Working through substitutions in a nanobody against an Rrf2 family protein

The target is an Rrf2 family protein from Treponema, possibly one domain of a longer chain; members of this family are typically bacterial transcription regulators. The binder is a nanobody. The structures and outcomes here are all computed, not measured, so whether any of these designs really binds is unknown.

Target sequence: MKISTRGKYALRFMFYMAEHGKDGFIALKDVSDYENISLKYLEQIAALLSKAGLLVSVRGPQGGYKLAKSPDRYTALDIIRVTEGDLSPVAETAGDGEKESDRIINEVLWKGLKTAVDDFLGSVTLEDLVNKSKTMEDFVYMI
Starting design: EVQLVESGGGLVQAGGSLRLSCVASGITIGDNNMAWYRQPPGNERDWVATITSVFTYYADSVKGRFTVSRDNAKNTLYLQMNSLEPEDTATYYCWDRTNKIWGQGTLVTVSS

In silico complex, binder last:
């Protein structure tokens, strides 16, 4: 399981939007300058997020992007799902599930790990990331 | 007072189906981040499913068999459980992550 550069940048982009987006649309150039991410790469990420319904876009000289919902309505899992799809802790290989040992290890270890990661990422909102203090209590209790 | 109250649990044979309900009062669930957890007898509470404002998510053990949904007109979260197995025996809890409120639980027993 490895989050790509696209996933990392999507999280930073959404974080910026949550911090700075209260009063209207944000131009991608502003995000690019602040986060040091190329404008071209942000355009690709913003297109993905907008297509998935996480951002709203407006064309024109005062256009840009904003969050489609308030920050407390997004989870880290929602954002990562858009860029990474459904992540697995291990790669699939030829002959998967043929041996009893492989079936047991998959059922006990790999499925459990994936479940724990999805639950953790689903428990962290974009607002939690911006406001750090409440997330730490929930993480400790859930883990 | 804000409450989440689960219902629909009971005894069912393996292969059967149940639908759990979680009725909210004192709050509107709307598009809140909501989840189902279960606690098997003598074990820790495990995540089952999540519904966010955007997507639904499932633990691998229930994927394809369980469906989380909501009806905002009834202020209710649902868990449709199909093809039930004895391993699904647990107390099921509703969790509103947005408001950080747990329900009281409903027992599901799946006999072989």
């Amino acid at each position: 399981m490895k989050i790509s550069t696209r996933g990392k940048y999507a999280l930073r982009f959404m974080f910026y939007m949550a911090e700075h987006g209260k009063d209207g649309f944000i131009a991608l150039k502003d995000v690019s300058d602040y986060e040091n991410i190329s404008l071209k790469y942000l355009e690709q990420i913003a297109a993905l997020l907008s297509k998935a319904g996480l951002l709203v876009s407006v064309r024109g000289p005062q256009g840009g992007y904003k969050l489609a919902k308030s920050p407390d309505r997004y989870t880290a899992l929602d954002i990562i799902r858009v860029t990474e799809g459904d992540l697995s802790p291990v790669a699939e290989t030829a002959g998967d599930g043929e041996k009893e040992s492989d079936r047991i290890i998959n059922e006990v270890l790999w499925k459990g790990l994936k479940t724990a990661v999805d639950d953790f990422l689903g428990s962290v909102t974009l607002e939690d990331l911006v406001n750090k203090s409440k997330t730490m209590e929930d993480f400790v209790y859930m883990i | 007072e804000v409450q989440l109250v689960e219902s629909g649990g009971g005894l069912v044979q393996a292969g059967g189906s149940l639908r759990l309900s979680c009725v909210a009062s004192g709050i509107t669930i709307g598009d809140n981040n909501m989840a189902w957890y279960r606690q098997p007898p003598g074990n820790e509470r495990d995540w089952v499913a999540t519904i966010t404002s955007v997507f639904t998510y499932y633990a691998d053990s229930v994927k394809g068999r369980f469906t989380v949904s909501r009806d905002n007109a009834k202020n209710t979260l649902y868990l449709q459980m199909n093809s039930l197995e004895p391993e699904d025996t647990a107390t099921y809890y509703c969790w509103d992550r947005t408001n950080k409120i747990w329900g009281q639980g409903t027992l599901v027993t799946v006999s072989s």

Residues are numbered sequentially along each chain, not by an antibody scheme.

In its modelled pose, the starting design sits on target helices and the loops beside them. In CDR1, binder D31 forms salt bridges with target K69 and R73, N32 hydrogen-bonds to R73, and N33 reaches the backbone of G122. In CDR2, T52 and Y57 hydrogen-bond to D78, S53 to the backbone of R73, while V54 and F55 pack nearby. In CDR3, R97 pairs with D119 and K100 with D138. Framework residues Y37, W47, D60 and K63 add contacts at the edge. Each round changes the working design, the best so far.

Problem: After the substitution F55→Q in CDR2, does binding to the target go down?

Solution: Yes, it is predicted to go down, and the working design stays as it was. F55 packs on target D78, R81 and V82. With Q55 the model settles on no reliable placement, so there are no new contacts to read. A likely reason is that glutamine is polar and gives up the aromatic surface resting on V82.

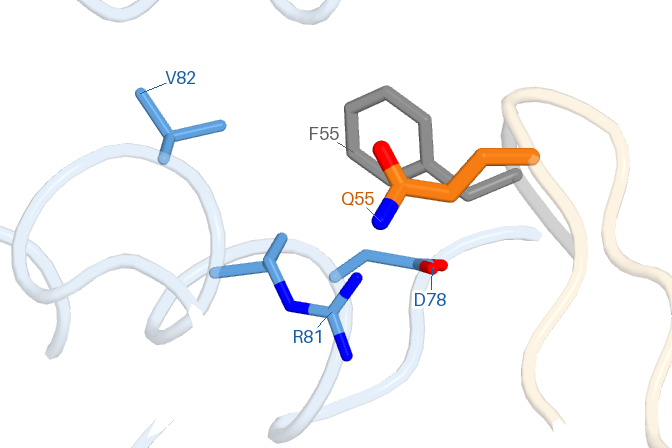
F55→Q laid onto the earlier design's pose, with the old side chain gray, the new one orange and target residues D78, R81 and V82 blue. Each close-up shows one of several predicted models, with close polar atoms joined by dashes; the description keeps to bonds found in a majority of the models.

Problem: We plan to introduce D31→N in CDR1. What happens to binding?

Solution: Binding is predicted to decrease, so D31 is kept. The aspartate forms salt bridges with target K69 and R73. Asparagine is similar in size but has no charge, which probably costs it both partners. The variant's own pose is too uncertain to confirm this.

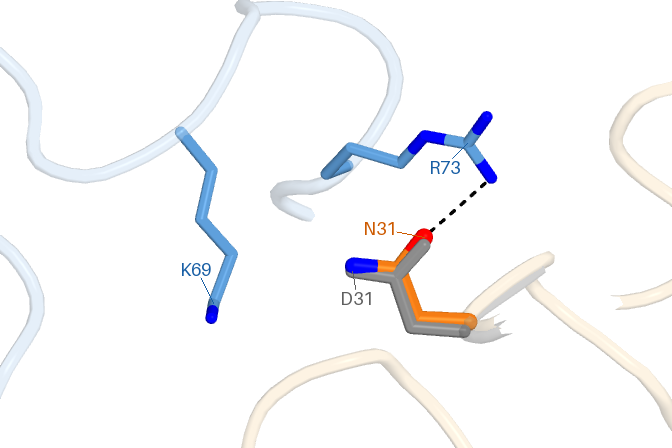
D31→N beside target residues K69 and R73.

Problem: Say what T28→S + D31→N + V54→E does to the interaction with the target.

Solution: It is predicted to loosen it, and the working design is unchanged. T28 has no steady target contact, D31 holds K69 and R73, and V54 packs on L54, Y74 and D78. E54 would bring a negative charge towards D78, which may hurt, but the three changes came together and the pose is unclear, so the loss can't be shared out among them.

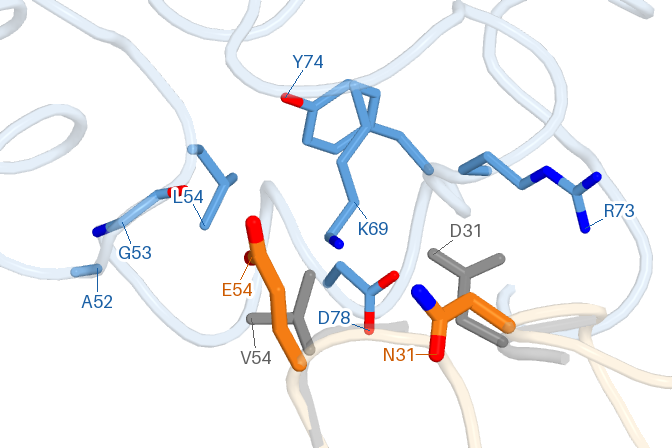
V54→E and D31→N laid onto the earlier design's pose, near target residues A52, G53, L54, K69, R73, Y74 and D78.

Problem: Is binding gained or reduced with R97→I in CDR3?

Solution: Gained, by prediction, and I97 joins the working design. R97 has a salt bridge with target D119, a hydrogen bond to the backbone of G122 and packing on S123; I97 keeps only the packing. Elsewhere, binder N33 now hydrogen-bonds to the backbone of D72 and packs on R73 and T75, while D60 stops packing on K114. The N33 contacts may compensate, but the contacts alone don't fully explain the gain.

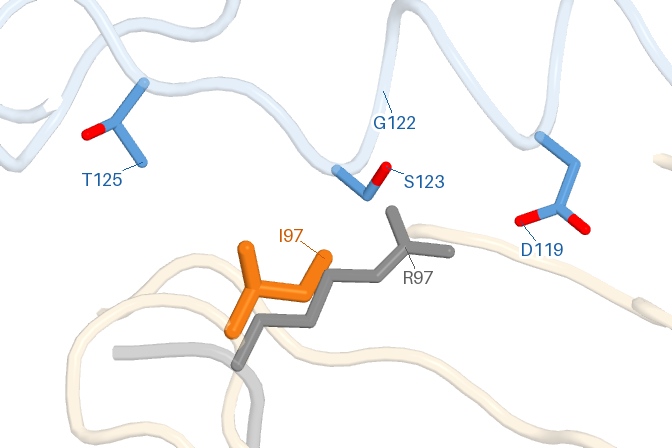
R97→I beside target residues D119, G122, S123 and T125.

Problem: Does the N33→Y + V54→T + I97→R variant gain or lose affinity for the target?

Solution: It is predicted to lose affinity, by a large margin, and all three residues stay as they were. N33 holds the backbone of D72 and packs on R73 and T75, V54 packs on L54, Y74 and D78, and I97 packs on S123. The variant has no dependable pose, and nothing here separates the effect of a bulkier residue 33, a more polar 54 or the returning arginine.

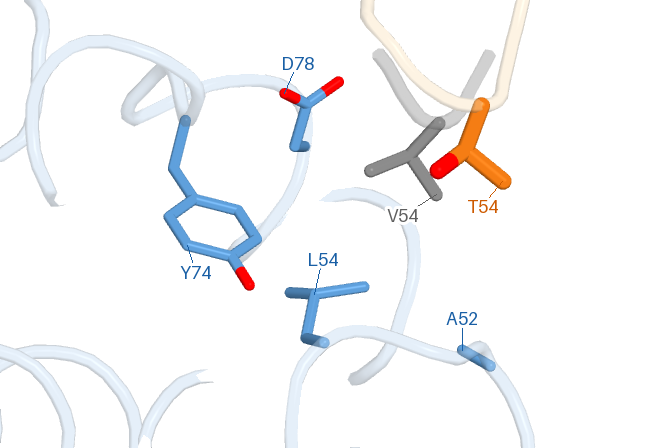
V54→T laid onto the earlier design's pose, near target residues A52, L54, Y74 and D78.

Problem: True or false: with F55→H, the binder no longer binds the target as well as the working design.

Solution: True; it is predicted to bind much less well, and F55 remains. Histidine keeps an aromatic ring, but a smaller and more polar one, facing the same D78, R81 and V82. The new pose can't be trusted in detail, but the polarity probably counts against it, as it may for glutamine here.

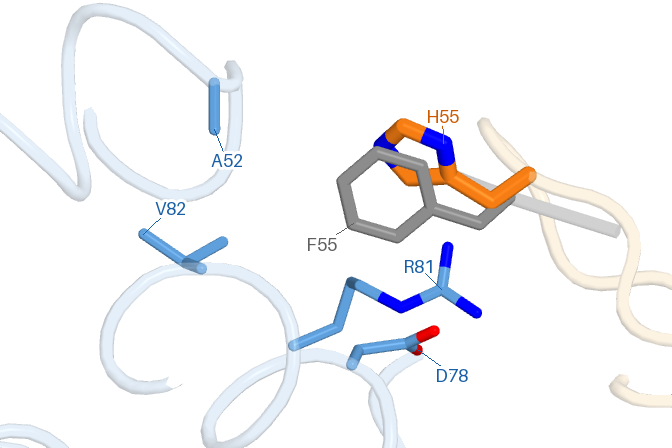
F55→H laid onto the earlier design's pose, near target residues A52, D78, R81 and V82.

Problem: If D31→P + N32→S + S53→G go in together, does binding to the target go down?

Solution: Yes, sharply, according to the model, and none of the three is adopted. D31 forms salt bridges with K69 and R73, N32 hydrogen-bonds to R73, and S53 packs on K69 and hydrogen-bonds to the backbone of R73. Proline and glycine have no side chain that could replace those polar contacts, which may explain the drop, though the share of each change is unknown.

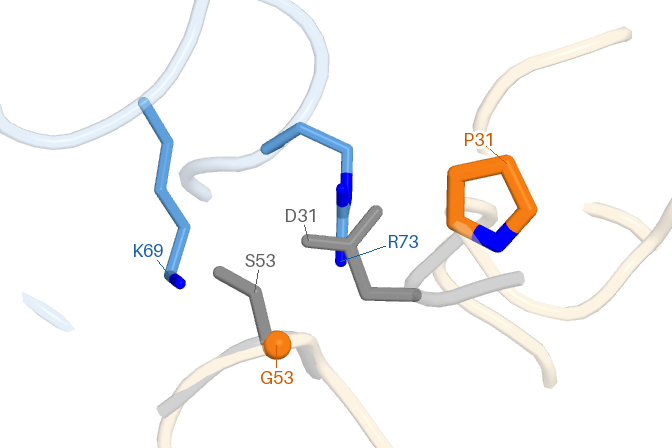
D31→P and S53→G beside target residues K69 and R73.

Problem: We plan to introduce N33→D in CDR1. What happens to binding?

Solution: Binding is predicted to decrease greatly, and N33 stays. The asparagine hydrogen-bonds to the backbone of D72 and packs on R73 and T75. Aspartate is about the same size but adds a negative charge close to D72, which may be unwelcome. R73 is also near and should favor that charge, so the reason remains uncertain, as does the pose.

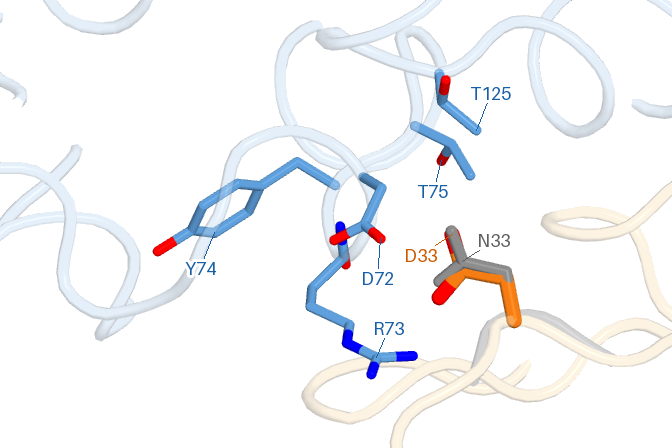
N33→D laid onto the earlier design's pose, near target residues D72, R73, Y74, T75 and T125.

Problem: Say what N32→Y + V54→H + Y57→F does to the interaction with the target.

Solution: It is expected to loosen it severely, and the working design carries on unchanged. N32 hydrogen-bonds to R73, V54 packs on L54, Y74 and D78, and Y57 packs on L77, D78 and R81 while hydrogen-bonding to D78. Phenylalanine lacks tyrosine's hydroxyl, so weaker hold on D78 is one plausible cause among three that can't be told apart.

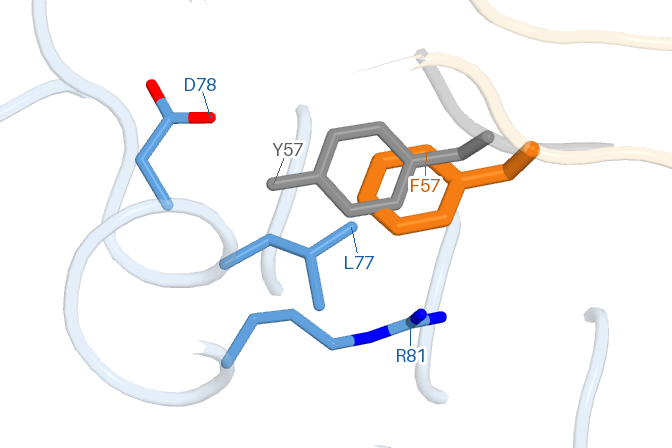
Y57→F beside target residues L77, D78 and R81.

Problem: Is binding gained or reduced with D31→S?

Solution: Reduced, and by a lot, in the prediction; D31 is retained. This time the new contact is visible: S31 hydrogen-bonds to R73, but the salt bridges with K69 and R73 are gone. Serine is neutral, as asparagine is, so the negative charge itself seems to matter here.

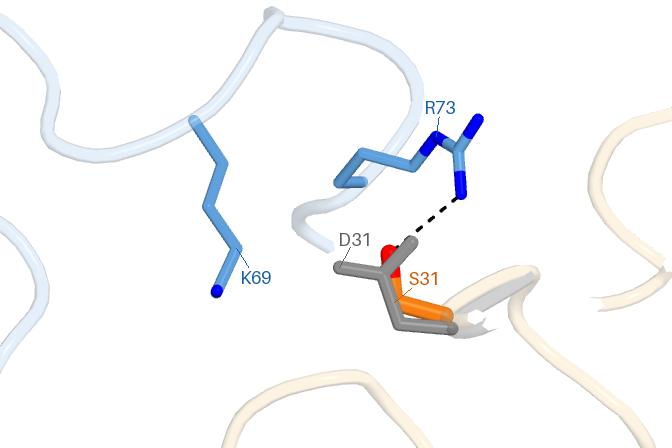
D31→S beside target residues K69 and R73.

Problem: Does the S53→W variant gain or lose affinity for the target?

Solution: It is predicted to gain affinity, by a large margin, and W53 joins the working design. S53 packs on K69 and hydrogen-bonds to the backbone of R73. W53 keeps that hydrogen bond and packs on G53, K69, R73 and Y74. The larger aromatic surface is the likely benefit. It seems to outweigh the losses elsewhere: N33's packing on R73, V54's on Y74, and K63's salt bridge with D86.

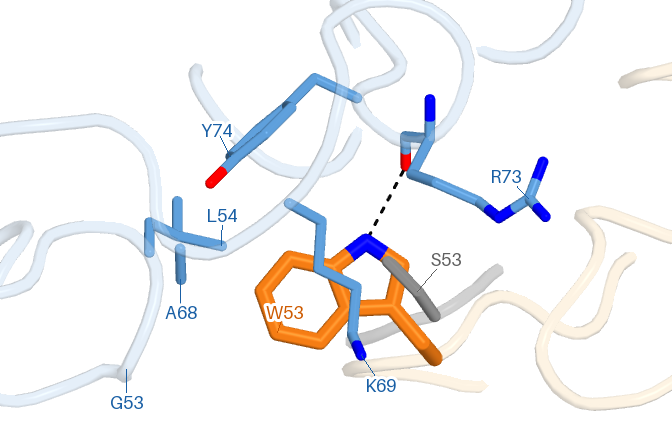
S53→W beside target residues G53, L54, A68, K69, R73 and Y74.

Problem: True or false: with F55→N, the binder no longer binds the target as well as the working design.

Solution: True; it is predicted to bind less well, and F55 is kept. Where phenylalanine packs on D78, R81 and V82, N55 makes only a glancing contact with D78. Binder D60 gains a salt bridge with K114, which does not appear to make up for it. Asparagine is small and polar, so lost packing is the likely cause.

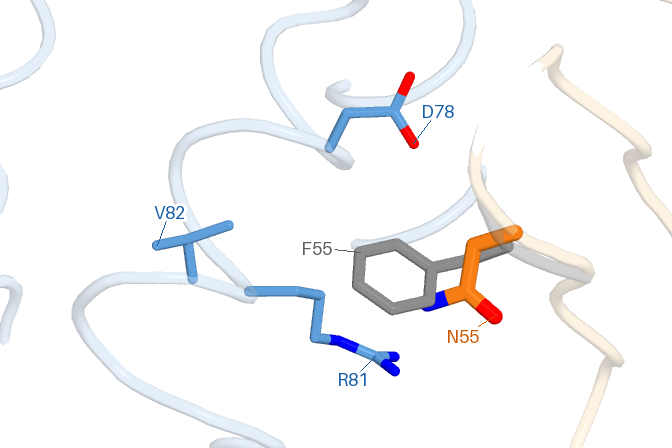
F55→N beside target residues D78, R81 and V82.

Problem: After V54→I + A59→Q + I97→F, does binding to the target go down?

Solution: No, it is predicted to go up, and all three enter the working design. V54 packs on L54 alone by now; I54 packs on G53, L54 and D78. Q59 packs on T115, which A59 only grazes, and F97 packs on S123. D60 regains K114 but sits near the like-charged D86, while N33 loses D72 and T75. Larger side chains filling more space may explain the gain, but it can't be credited to any one of them.

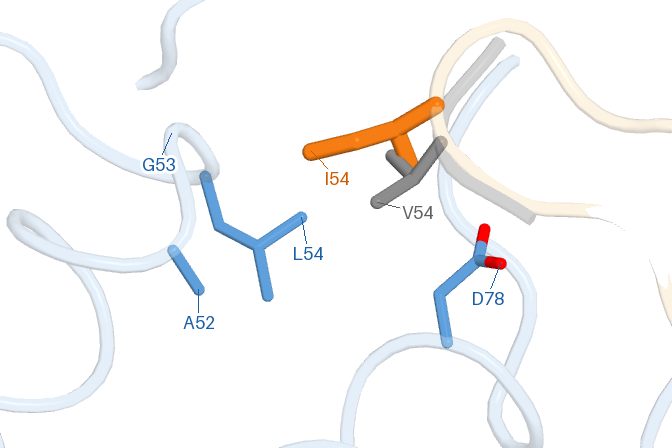
V54→I beside target residues A52, G53, L54 and D78.

Problem: We plan to introduce Y57→L in CDR2. What happens to binding?

Solution: Binding is predicted to fall steeply, and Y57 stays. The tyrosine packs on L77 and R81 and hydrogen-bonds to D78, both its side chain and its backbone. Leucine can still pack, but its side chain can't hydrogen-bond, which is the probable reason. The variant's pose is too unsure to show more.

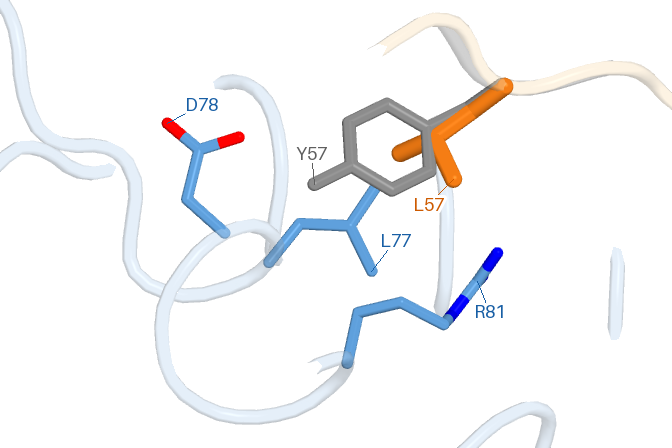
Y57→L laid onto the earlier design's pose, near target residues L77, D78 and R81.

Problem: Say what I54→S does to the interaction with the target.

Solution: It is predicted to loosen it badly, so I54 is kept. Isoleucine packs on G53, L54 and D78, whereas S54 just brushes L54. Serine is small and polar, and the lost greasy contact with L54 likely accounts for the drop.

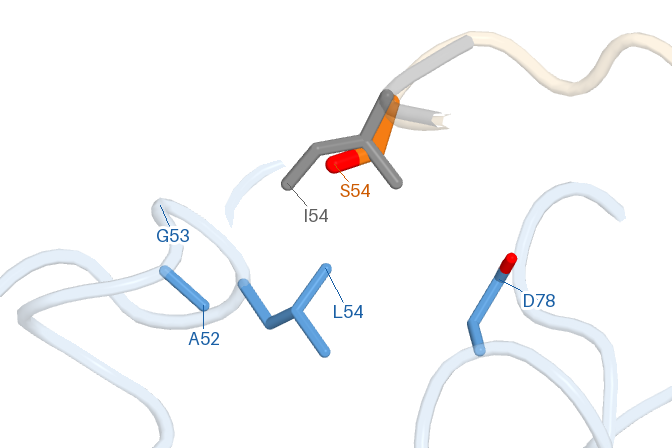
I54→S beside target residues A52, G53, L54 and D78.

Problem: Is binding gained or reduced with T52→R in CDR2?

Solution: Reduced, strongly, by prediction, and T52 remains. The threonine hydrogen-bonds to D78 and packs on it. Arginine's positive charge might seem to suit D78, so its much greater size is the likelier trouble, though no reliable pose shows where it goes.

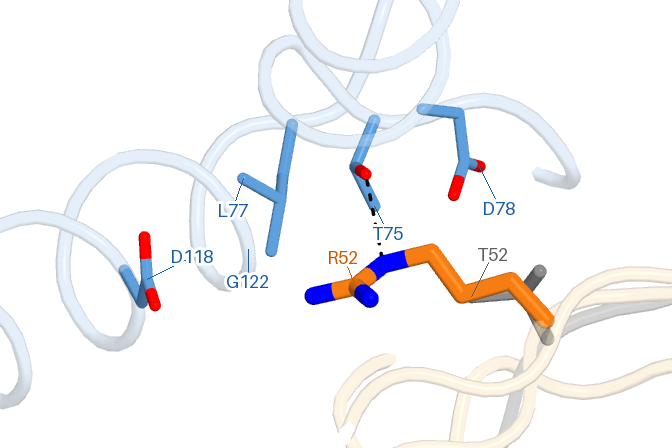
T52→R beside target residues T75, L77, D78, D118 and G122.

The working design is now the overall best. It differs from the start by S53→W, V54→I, A59→Q and R97→F, and it is predicted to bind far better.

Final design: EVQLVESGGGLVQAGGSLRLSCVASGITIGDNNMAWYRQPPGNERDWVATITWIFTYYQDSVKGRFTVSRDNAKNTLYLQMNSLEPEDTATYYCWDFTNKIWGQGTLVTVSS

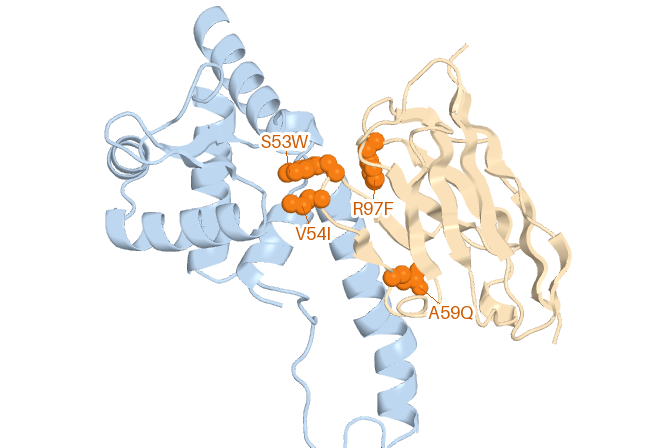
The whole final complex, target pale blue and binder pale orange, with the side chains that differ from the start as orange spheres.

What does this target want from a binder? The predictions favor a negative charge at binder position 31, facing target K69 and R73; neutral asparagine and serine both do worse on their own. At 53 they favor a broad aromatic residue, tryptophan, over the same basic pair and Y74. At 55 they favor phenylalanine against D78 and V82, and glutamine, histidine and asparagine all fall short. At 57, tyrosine is best kept for both packing and its hydrogen bonds to D78, and at 52 a compact threonine beats arginine.

Position 54 calls for a greasy side chain near L54. Serine fails there alone, while the support for isoleucine over valine comes only from a combined change. The same doubt covers glutamine at 59 and phenylalanine at 97, although isoleucine does beat arginine at 97 by itself. At 33, asparagine is safer than aspartate. In short, avoid polar replacements at 54 and 55, loss of charge at 31, and extra bulk at 52.